# An antibody Fv against a Cellulomonadaceae DUF448 protein

The Fv covered an arginine-rich surface of the DUF448 domain-containing protein from Cellulomonadaceae, where a short strand, a histidine-bearing loop and neighbouring helices came together. All structures and binding effects described here were computed, and none was measured.

Target sequence: MSTHVPIRSCVGCRTKDRRSALVRLVIDHRSDDHPVVTVDRSACAPGRGVWVHEHPRCLDRALTTRAFPRGLRTTRAVDLSQVTEWLHTIRR

Starting Fv: VH: EVQLVESGGGLMRPGGSLKLSCAASGFTFSDYGMSWVRQTPEKRLEWVAYINFDGDDKYYADTEKGRFTISRDNAKNTLYLQLSSLKIEDTAMYYCVRHVGSFSGLAYWGQGTSVTVSS VL: DIKMTQSPSSMYASLGERVTFTCKASQDVSSWLSWFQQRPGKSPKTLIYRASTLLDGVPSRFSGSGSGQDYSLTISSLEYEDMGVYFCLQSWSDIGTFGGGTKLELK

A model of the two together, with the target as the first chain:
Amino acid sequence: MSTHVPIRSCVGCRTKDRRSALVRLVIDHRSDDHPVVTVDRSACAPGRGVWVHEHPRCLDRALTTRAFPRGLRTTRAVDLSQVTEWLHTIRR
Amino acid sequence: EVQLVESGGGLMRPGGSLKLSCAASGFTFSDYGMSWVRQTPEKRLEWVAYINFDGDDKYYADTEKGRFTISRDNAKNTLYLQLSSLKIEDTAMYYCVRHVGSFSGLAYWGQGTSVTVSS
Amino acid sequence: DIKMTQSPSSMYASLGERVTFTCKASQDVSSWLSWFQQRPGKSPKTLIYRASTLLDGVPSRFSGSGSGQDYSLTISSLEYEDMGVYFCLQSWSDIGTFGGGTKLELK
């Protein structure tokens, strides 16, 4: 019986870490809205996700390099306001 | 095995300039973030500067902002720190430090190179 | 600007004793906390990063714990080679800050 510790890369710093040390983000699609990137703390939301450290540097780097749209493989504009609000909250 | 060898330290007067080097071997240099950390004569540790693996992201301590420049040459496996406008307070042992990955933690330390600034 | 406080500045312990170091941050650093050992005359050596993750090659008698503003490093059974100064570091900031260190001396 093999034990497997899930490993993901942080899209901000590009360092691999255990999945439990990262926070997942997904696109929340609604029928008549812009796609919204939302924080999925339970890691249970359906769809493609990306992972990031809950750290000001990692969030800021991911926003400035546009890592979230790229990692979520979307060509449409997405609403990143929840992520920018998250960054402002943890910087305080 | 990871090896980091600092050089270029010396005795300087205030206002002078000095360039420190760190030769890296035993790992793929371009996969890792790098830092300079110094230890004062009072034995306090101070994180001076950070550079990510390809050199496009750099951070400096507020007290050294504008006077120090971190850089790297991945083809030569070498990290640099340019010290300018030296002050007596810059007297320290300067360590080259490799991170766990790009950023996550300070992992391996060199032996240090000594910088003394006195009038 | 996050201040890291380590107290006491020095302590004495006997071989085989359990030793605990403490480190307090002036604000929540969310487990972005590392521990280092510096033996006399040597460079610092990283023991732990991310509050509780041991670096490869660090003996299992070392462990880290804590969250928020309060962190601890524990040596479960002190050995002769463990003498030196122990530093903490927060890396929540763009450039982190070290504590002042705690010197461990053998009785």

H: and L: mark the binder's heavy and light chains, and unprefixed residues belong to the target. Numbering is sequential along each chain.

At the start, CDR-H2 faced Arg14 on the strand and Arg57 and Arg61 on a helix. CDR-H3 reached between strand and helix, while the light chain laid two tryptophans against the loop around His55. This Fv was the first baseline, and any design that outranked the baseline replaced it.

## Design 1

H:Asp31→Ser changed a CDR-H1 residue with no stable target contact, and H:Phe53→Leu changed a CDR-H2 ring resting on Arg14. The design ranked better, and both substitutions were kept. Leucine still lay against Arg14, and serine made no lasting contact, so the contacts neither explained the gain nor showed which substitution supplied it.

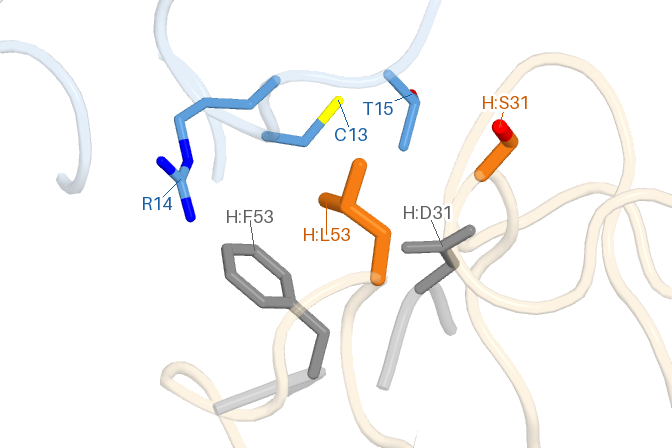
H:Phe53→Leu and H:Asp31→Ser, with old side chains gray, new ones orange, and target Cys13, Arg14 and Thr15 blue. Throughout, dashed lines are the polar contacts of just the one model drawn; some don't hold up in repeat predictions, and the text doesn't count them.

## Design 2

In CDR-H2, H:Asp54→Gln replaced a salt-bridge partner of Arg14, and H:Tyr59→Ser replaced a ring lying against Arg57. The result was a predicted loss. Both new residues hydrogen-bonded to those same arginines. H:Asp56 also lost its bridge to Arg14, and H:Asp57 switched its bridge from Arg61 to Arg57. Poorer charge pairing at Arg14 or reduced packing on Arg57 may have been responsible.

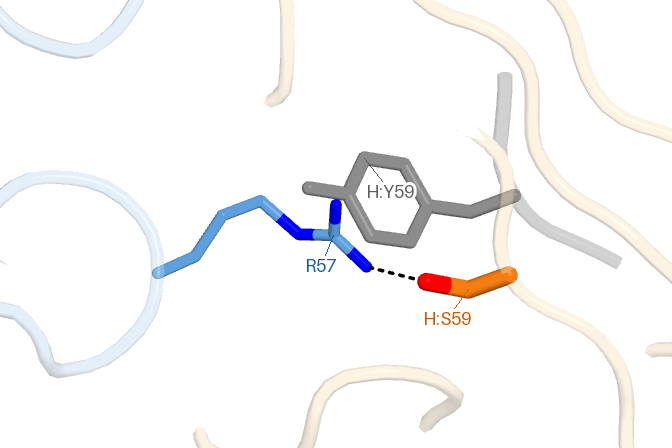
H:Tyr59→Ser beside target Arg57.

## Design 3

L:Arg50→Phe altered a CDR-L2 residue that only grazed Asp17, Ala21 and His53. It ranked worse. Phenylalanine made just a marginal contact with Arg18. The arginine may have offered a useful positive charge near Asp17, although such faint contacts left the cause uncertain.

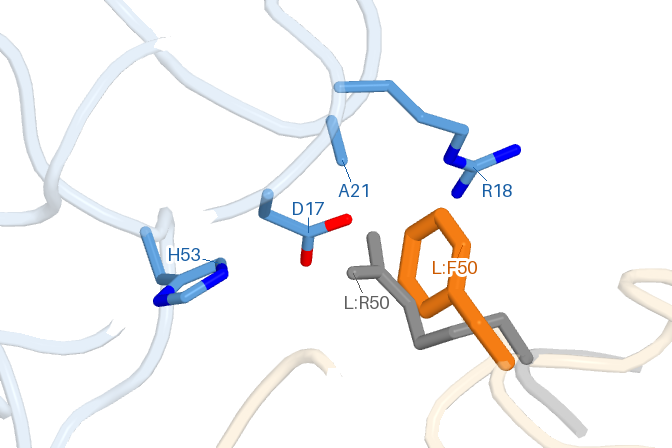
L:Arg50→Phe with target Asp17, Arg18, Ala21 and His53.

## Design 4

H:Tyr59→Ile changed the ring against Arg57, while L:Ser30→Asn and L:Leu55→Met changed residues without persistent target contacts. Together they gave a predicted gain and entered the baseline. Isoleucine preserved the packing on Arg57, H:Asp57 gained a salt bridge to it, and H:Ser102 engaged Cys13 and Thr15. H:Phe103 lost contact with Cys13 and Cys58, and L:Asp94 lost a backbone hydrogen bond to Arg57. A compact hydrophobe plausibly suited the arginine's aliphatic stem, but no substitution was tested alone.

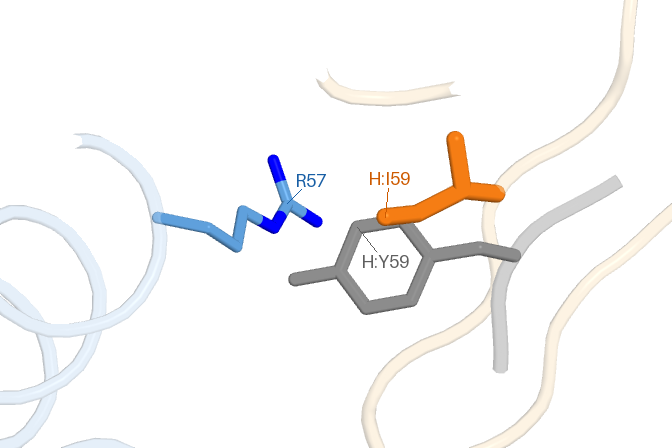
H:Tyr59→Ile beside target Arg57.

## Design 5

L:Arg50→Tyr replaced the arginine that skimmed Asp17, Ala21 and His53. This design ranked worse than the baseline. Tyrosine found no stable partner, though H:Ser102 picked up His53. As with phenylalanine, a rigid neutral ring seemed a poor substitute for a flexible cation.

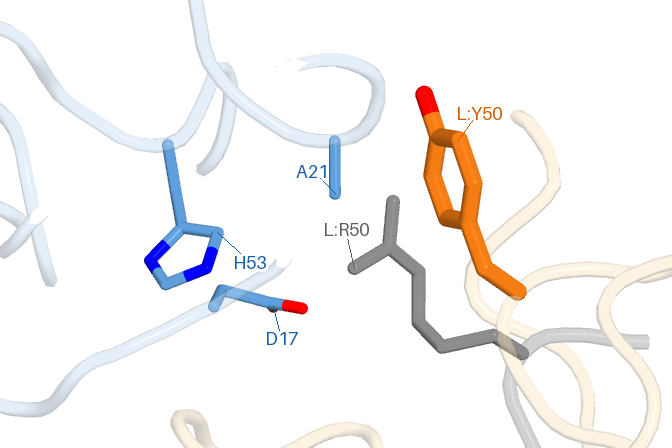
L:Arg50→Tyr with target Asp17, Ala21 and His53.

## Design 6

H:Ser102→Ile changed a CDR-H3 residue that touched Cys13 and made a backbone hydrogen bond to Thr15. L:Asp94→Glu lengthened the CDR-L3 acid paired with Arg57. A predicted loss followed. The salt bridge and the Cys13 contact survived, but the Thr15 bond did not, suggesting that the branched isoleucine disturbed the loop's fit against the strand. The longer acid could also have contributed.

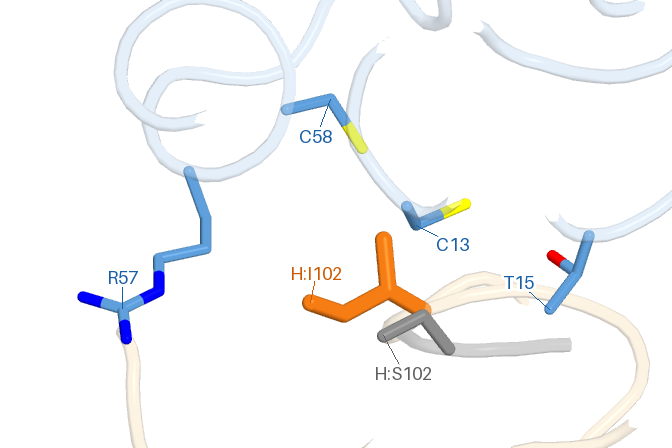
H:Ser102→Ile with target Cys13, Thr15, Arg57 and Cys58.

## Design 7

This design combined H:Gly101→Tyr, L:Ser91→Asn and L:Trp92→Tyr. The glycine had brushed Thr15, both CDR-L3 residues had made backbone hydrogen bonds to His55, and the tryptophan had covered His55, Pro56 and Ile90. It ranked far worse. H:Tyr101 added contacts from Thr15 to Asp17, and both His55 bonds persisted. L:Tyr92 hydrogen-bonded to the Ile90 backbone but packed only against Pro56. Losing the broad indole surface may have outweighed the additions.

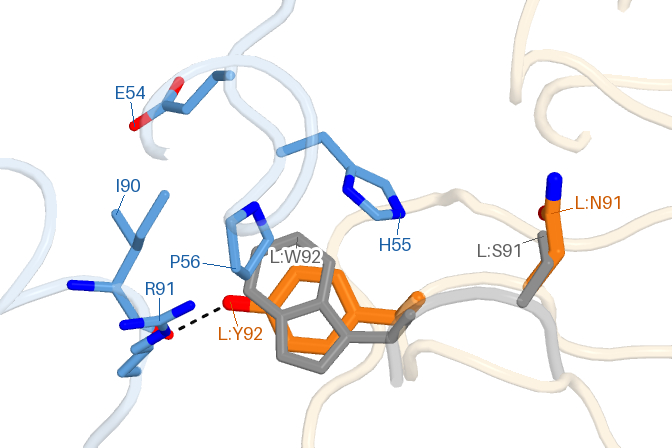
L:Trp92→Tyr and L:Ser91→Asn with target Glu54, His55, Pro56 and Ile90.

## Design 8

H:Asp54→Tyr replaced the acid bridging to Arg14, and H:Phe103→Leu replaced the CDR-H3 ring against His55 and Arg57. The pair produced a predicted loss. Tyrosine lay on Arg14 without balancing its charge, while leucine kept Arg57 but no longer reached His55. Either missing interaction could have mattered.

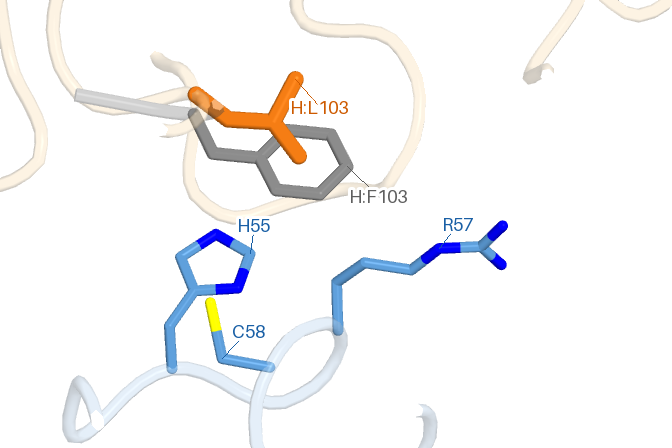
H:Phe103→Leu with target His55, Arg57 and Cys58.

## Design 9

H:Gly101→His, H:Phe103→Trp and L:Trp92→Leu changed, respectively, a faint contact with Thr15, packing on His55 and Arg57, and the cover over His55, Pro56 and Ile90. The combination ranked worse. H:His101 engaged Thr15 through Asp17, and H:Trp103 hydrogen-bonded to His55 but left Arg57. L:Leu92 kept its backbone bond to His55 while packing on Pro56 alone. Extra strand contacts apparently did not repay the packing lost elsewhere.

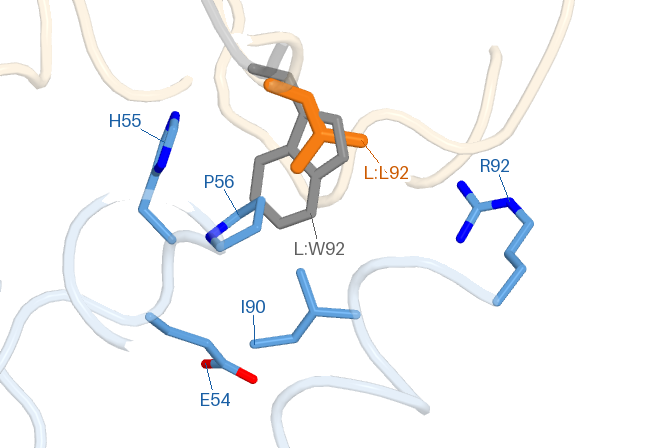
L:Trp92→Leu with target Glu54, His55, Pro56 and Ile90.

## Design 10

H:Ile59→Ser and L:Asp94→Trp altered two partners of Arg57, the first a packing contact and the second a salt bridge. The outcome was a predicted loss. Serine hydrogen-bonded to Arg57 and tryptophan leaned on it. H:Phe103 regained Cys13 and Cys58, but H:Leu53 left Arg14 and H:Ser102 left Cys13. Removing an acid from this basic patch was one likely cost.

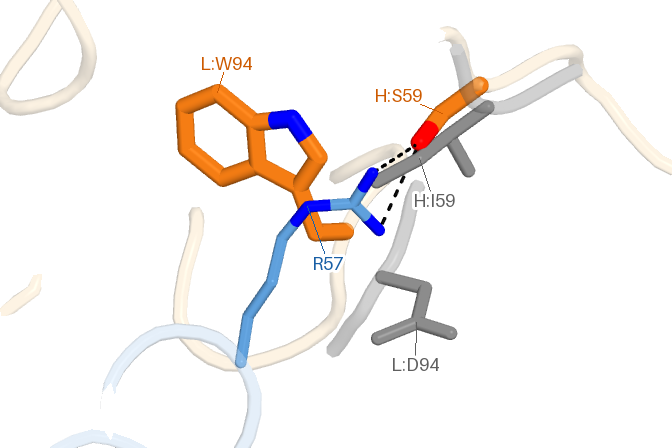
L:Asp94→Trp and H:Ile59→Ser around target Arg57.

## Design 11

H:Asp57→Glu extended an acid that bridged both Arg57 and Arg61, and H:Gly101→Gln added a side chain where glycine had grazed Thr15. The design ranked worse. Glutamate touched both arginines but formed a salt bridge only with Arg57, while glutamine rested on Lys16. The shorter aspartate may have been better placed to serve two charges, or the loop may have needed glycine's flexibility.

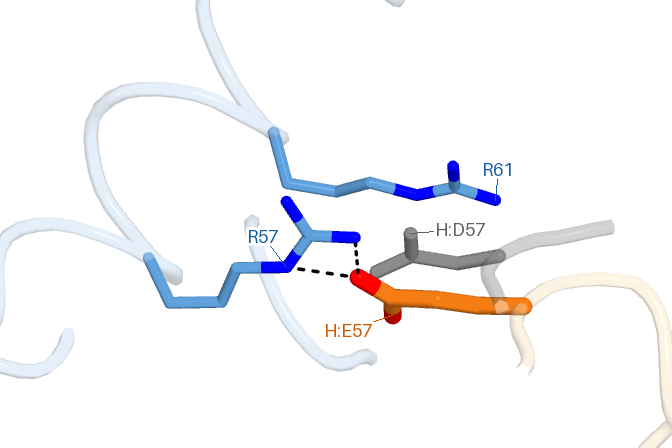
H:Asp57→Glu with target Arg57 and Arg61.

## Design 12

L:Arg50→Lys, L:Trp92→Thr and L:Asp94→Leu came together. The arginine had lain loosely near Asp17, Ala21 and His53, the tryptophan against His55, Pro56 and Ile90, and the aspartate in a salt bridge with Arg57. The predicted loss was large. The Fv could not be placed reliably on the target, so no new contacts could be read. Removing both the indole and the acid plausibly left CDR-L3 with too little hold.

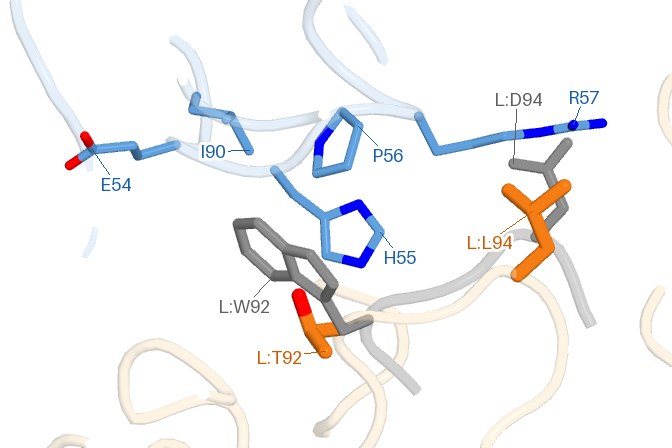
L:Trp92→Thr and L:Asp94→Leu with target His55, Pro56, Arg57 and Ile90.

## Design 13

H:Leu53→Pro, H:Ile59→Leu and H:Phe103→Pro changed residues resting, in turn, on Arg14, on Arg57, and on both His55 and Arg57. This set ranked worse. The CDR-H2 positions kept their partners, H:Pro53 added Thr15, and CDR-H1 reached Lys16. However, H:Pro103 made only glancing contacts, and H:Ser102 lost its bond to Thr15. Besides removing the aromatic ring, proline may have distorted the CDR-H3 backbone.

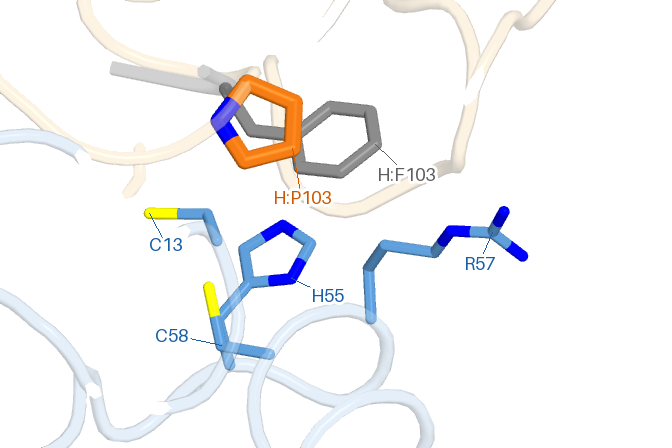
H:Phe103→Pro with target Cys13, His55, Arg57 and Cys58.

## Design 14

H:Asp54→Asn changed the acid paired with Arg14, and L:Trp92→Arg changed the ring over His55, Pro56 and Ile90. The design ranked far worse. Asparagine scarcely reached Arg14. L:Arg92 kept the His55 backbone bond and hydrogen-bonded to the backbones of Ile90 and Arg91, but the packing disappeared. Both substitutions also made the binder more positive, which probably suited this basic surface poorly.

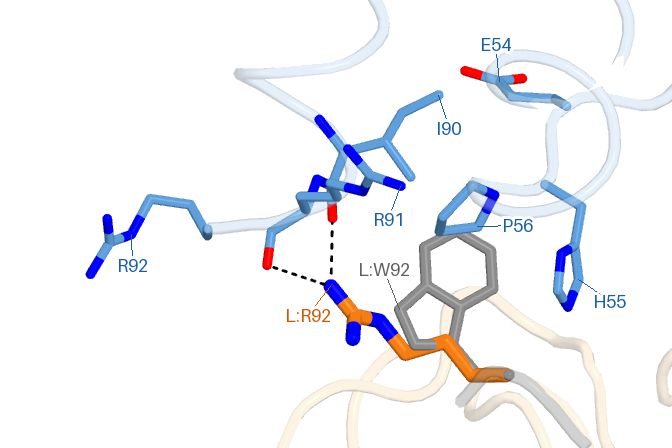
L:Trp92→Arg with target His55, Pro56, Ile90 and Arg91.

## Design 15

L:Trp32→Tyr changed the CDR-L1 ring lying against His53 and His55. It brought a predicted gain and joined the baseline. Tyrosine packed against Glu54 and His55 and hydrogen-bonded to the Glu54 backbone. L:Asn30 bonded to that backbone too, and H:Phe103 recovered Cys58. The smaller, hydroxyl-bearing ring likely let CDR-L1 fit the target loop more closely.

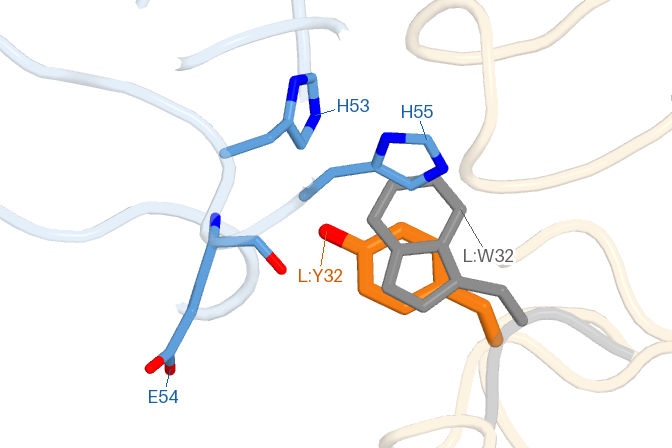
L:Trp32→Tyr with target His53, Glu54 and His55.

## Design 16

H:Phe103→Asp replaced the ring against His55, Arg57 and Cys58, while L:Tyr32→Trp reverted the residue contacting Glu54 and His55. A large predicted loss resulted. Aspartate only skimmed Cys13 and Arg57. Tryptophan packed on His53 and His55 and bonded to the Glu54 backbone, but L:Asn30 and L:Arg50 lost their bonds to the Glu54 and Ala21 backbones. The reversal undid an earlier gain, and stripping nonpolar surface from H:103 probably deepened the loss.

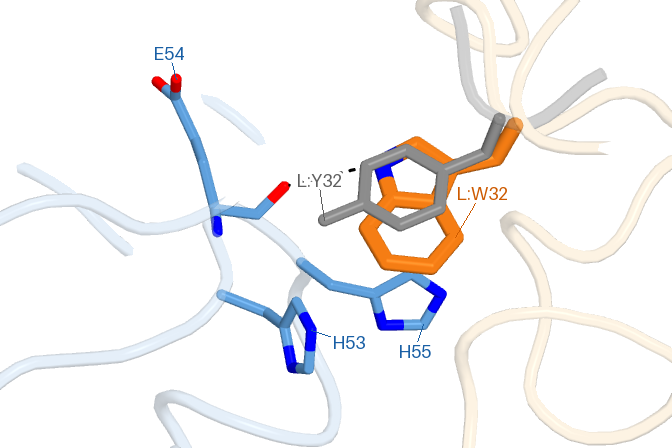
L:Tyr32→Trp with target His53, Glu54 and His55.

## The final design and what the target favored

Design 15 was the best overall and ranked far better than the start, with a confidently predicted interface. It carried H:Asp31→Ser, H:Phe53→Leu, H:Tyr59→Ile, L:Ser30→Asn, L:Trp32→Tyr and L:Leu55→Met.

Final Fv: VH: EVQLVESGGGLMRPGGSLKLSCAASGFTFSSYGMSWVRQTPEKRLEWVAYINLDGDDKIYADTEKGRFTISRDNAKNTLYLQLSSLKIEDTAMYYCVRHVGSFSGLAYWGQGTSVTVSS VL: DIKMTQSPSSMYASLGERVTFTCKASQDVNSYLSWFQQRPGKSPKTLIYRASTLMDGVPSRFSGSGSGQDYSLTISSLEYEDMGVYFCLQSWSDIGTFGGGTKLELK

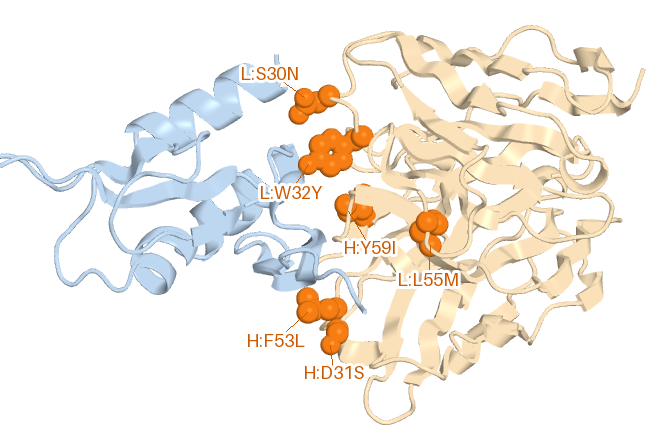
The final complex, with the target pale blue, the binder pale orange and substituted side chains as orange spheres.

The predictions favored short acids facing the target's arginines: H:Asp54 and H:Asp56 at Arg14, H:Asp56 at Arg61, and H:Asp57 and L:Asp94 at Arg57. Beside them, the aliphatic H:Leu53 and H:Ile59 supplied packing.

Around His55 they favored aromatics of particular sizes, namely L:Trp92, H:Phe103 and L:Tyr32, with backbone hydrogen bonds from CDR-L3. Along the strand they favored the small H:Gly101 and H:Ser102, and near Ala21 they preferred L:Arg50 to either ring tried. Only L:32 and L:50 were tested singly, so the other preferences were inferred from combinations and contacts.

The predictions argued against neutralizing or lengthening the acids tested, putting serine at H:59, enlarging H:101 or H:102, and replacing H:Phe103 or L:Trp92. Designs that gained hydrogen bonds while giving up salt bridges or the broad packing of L:Trp92 ranked worse.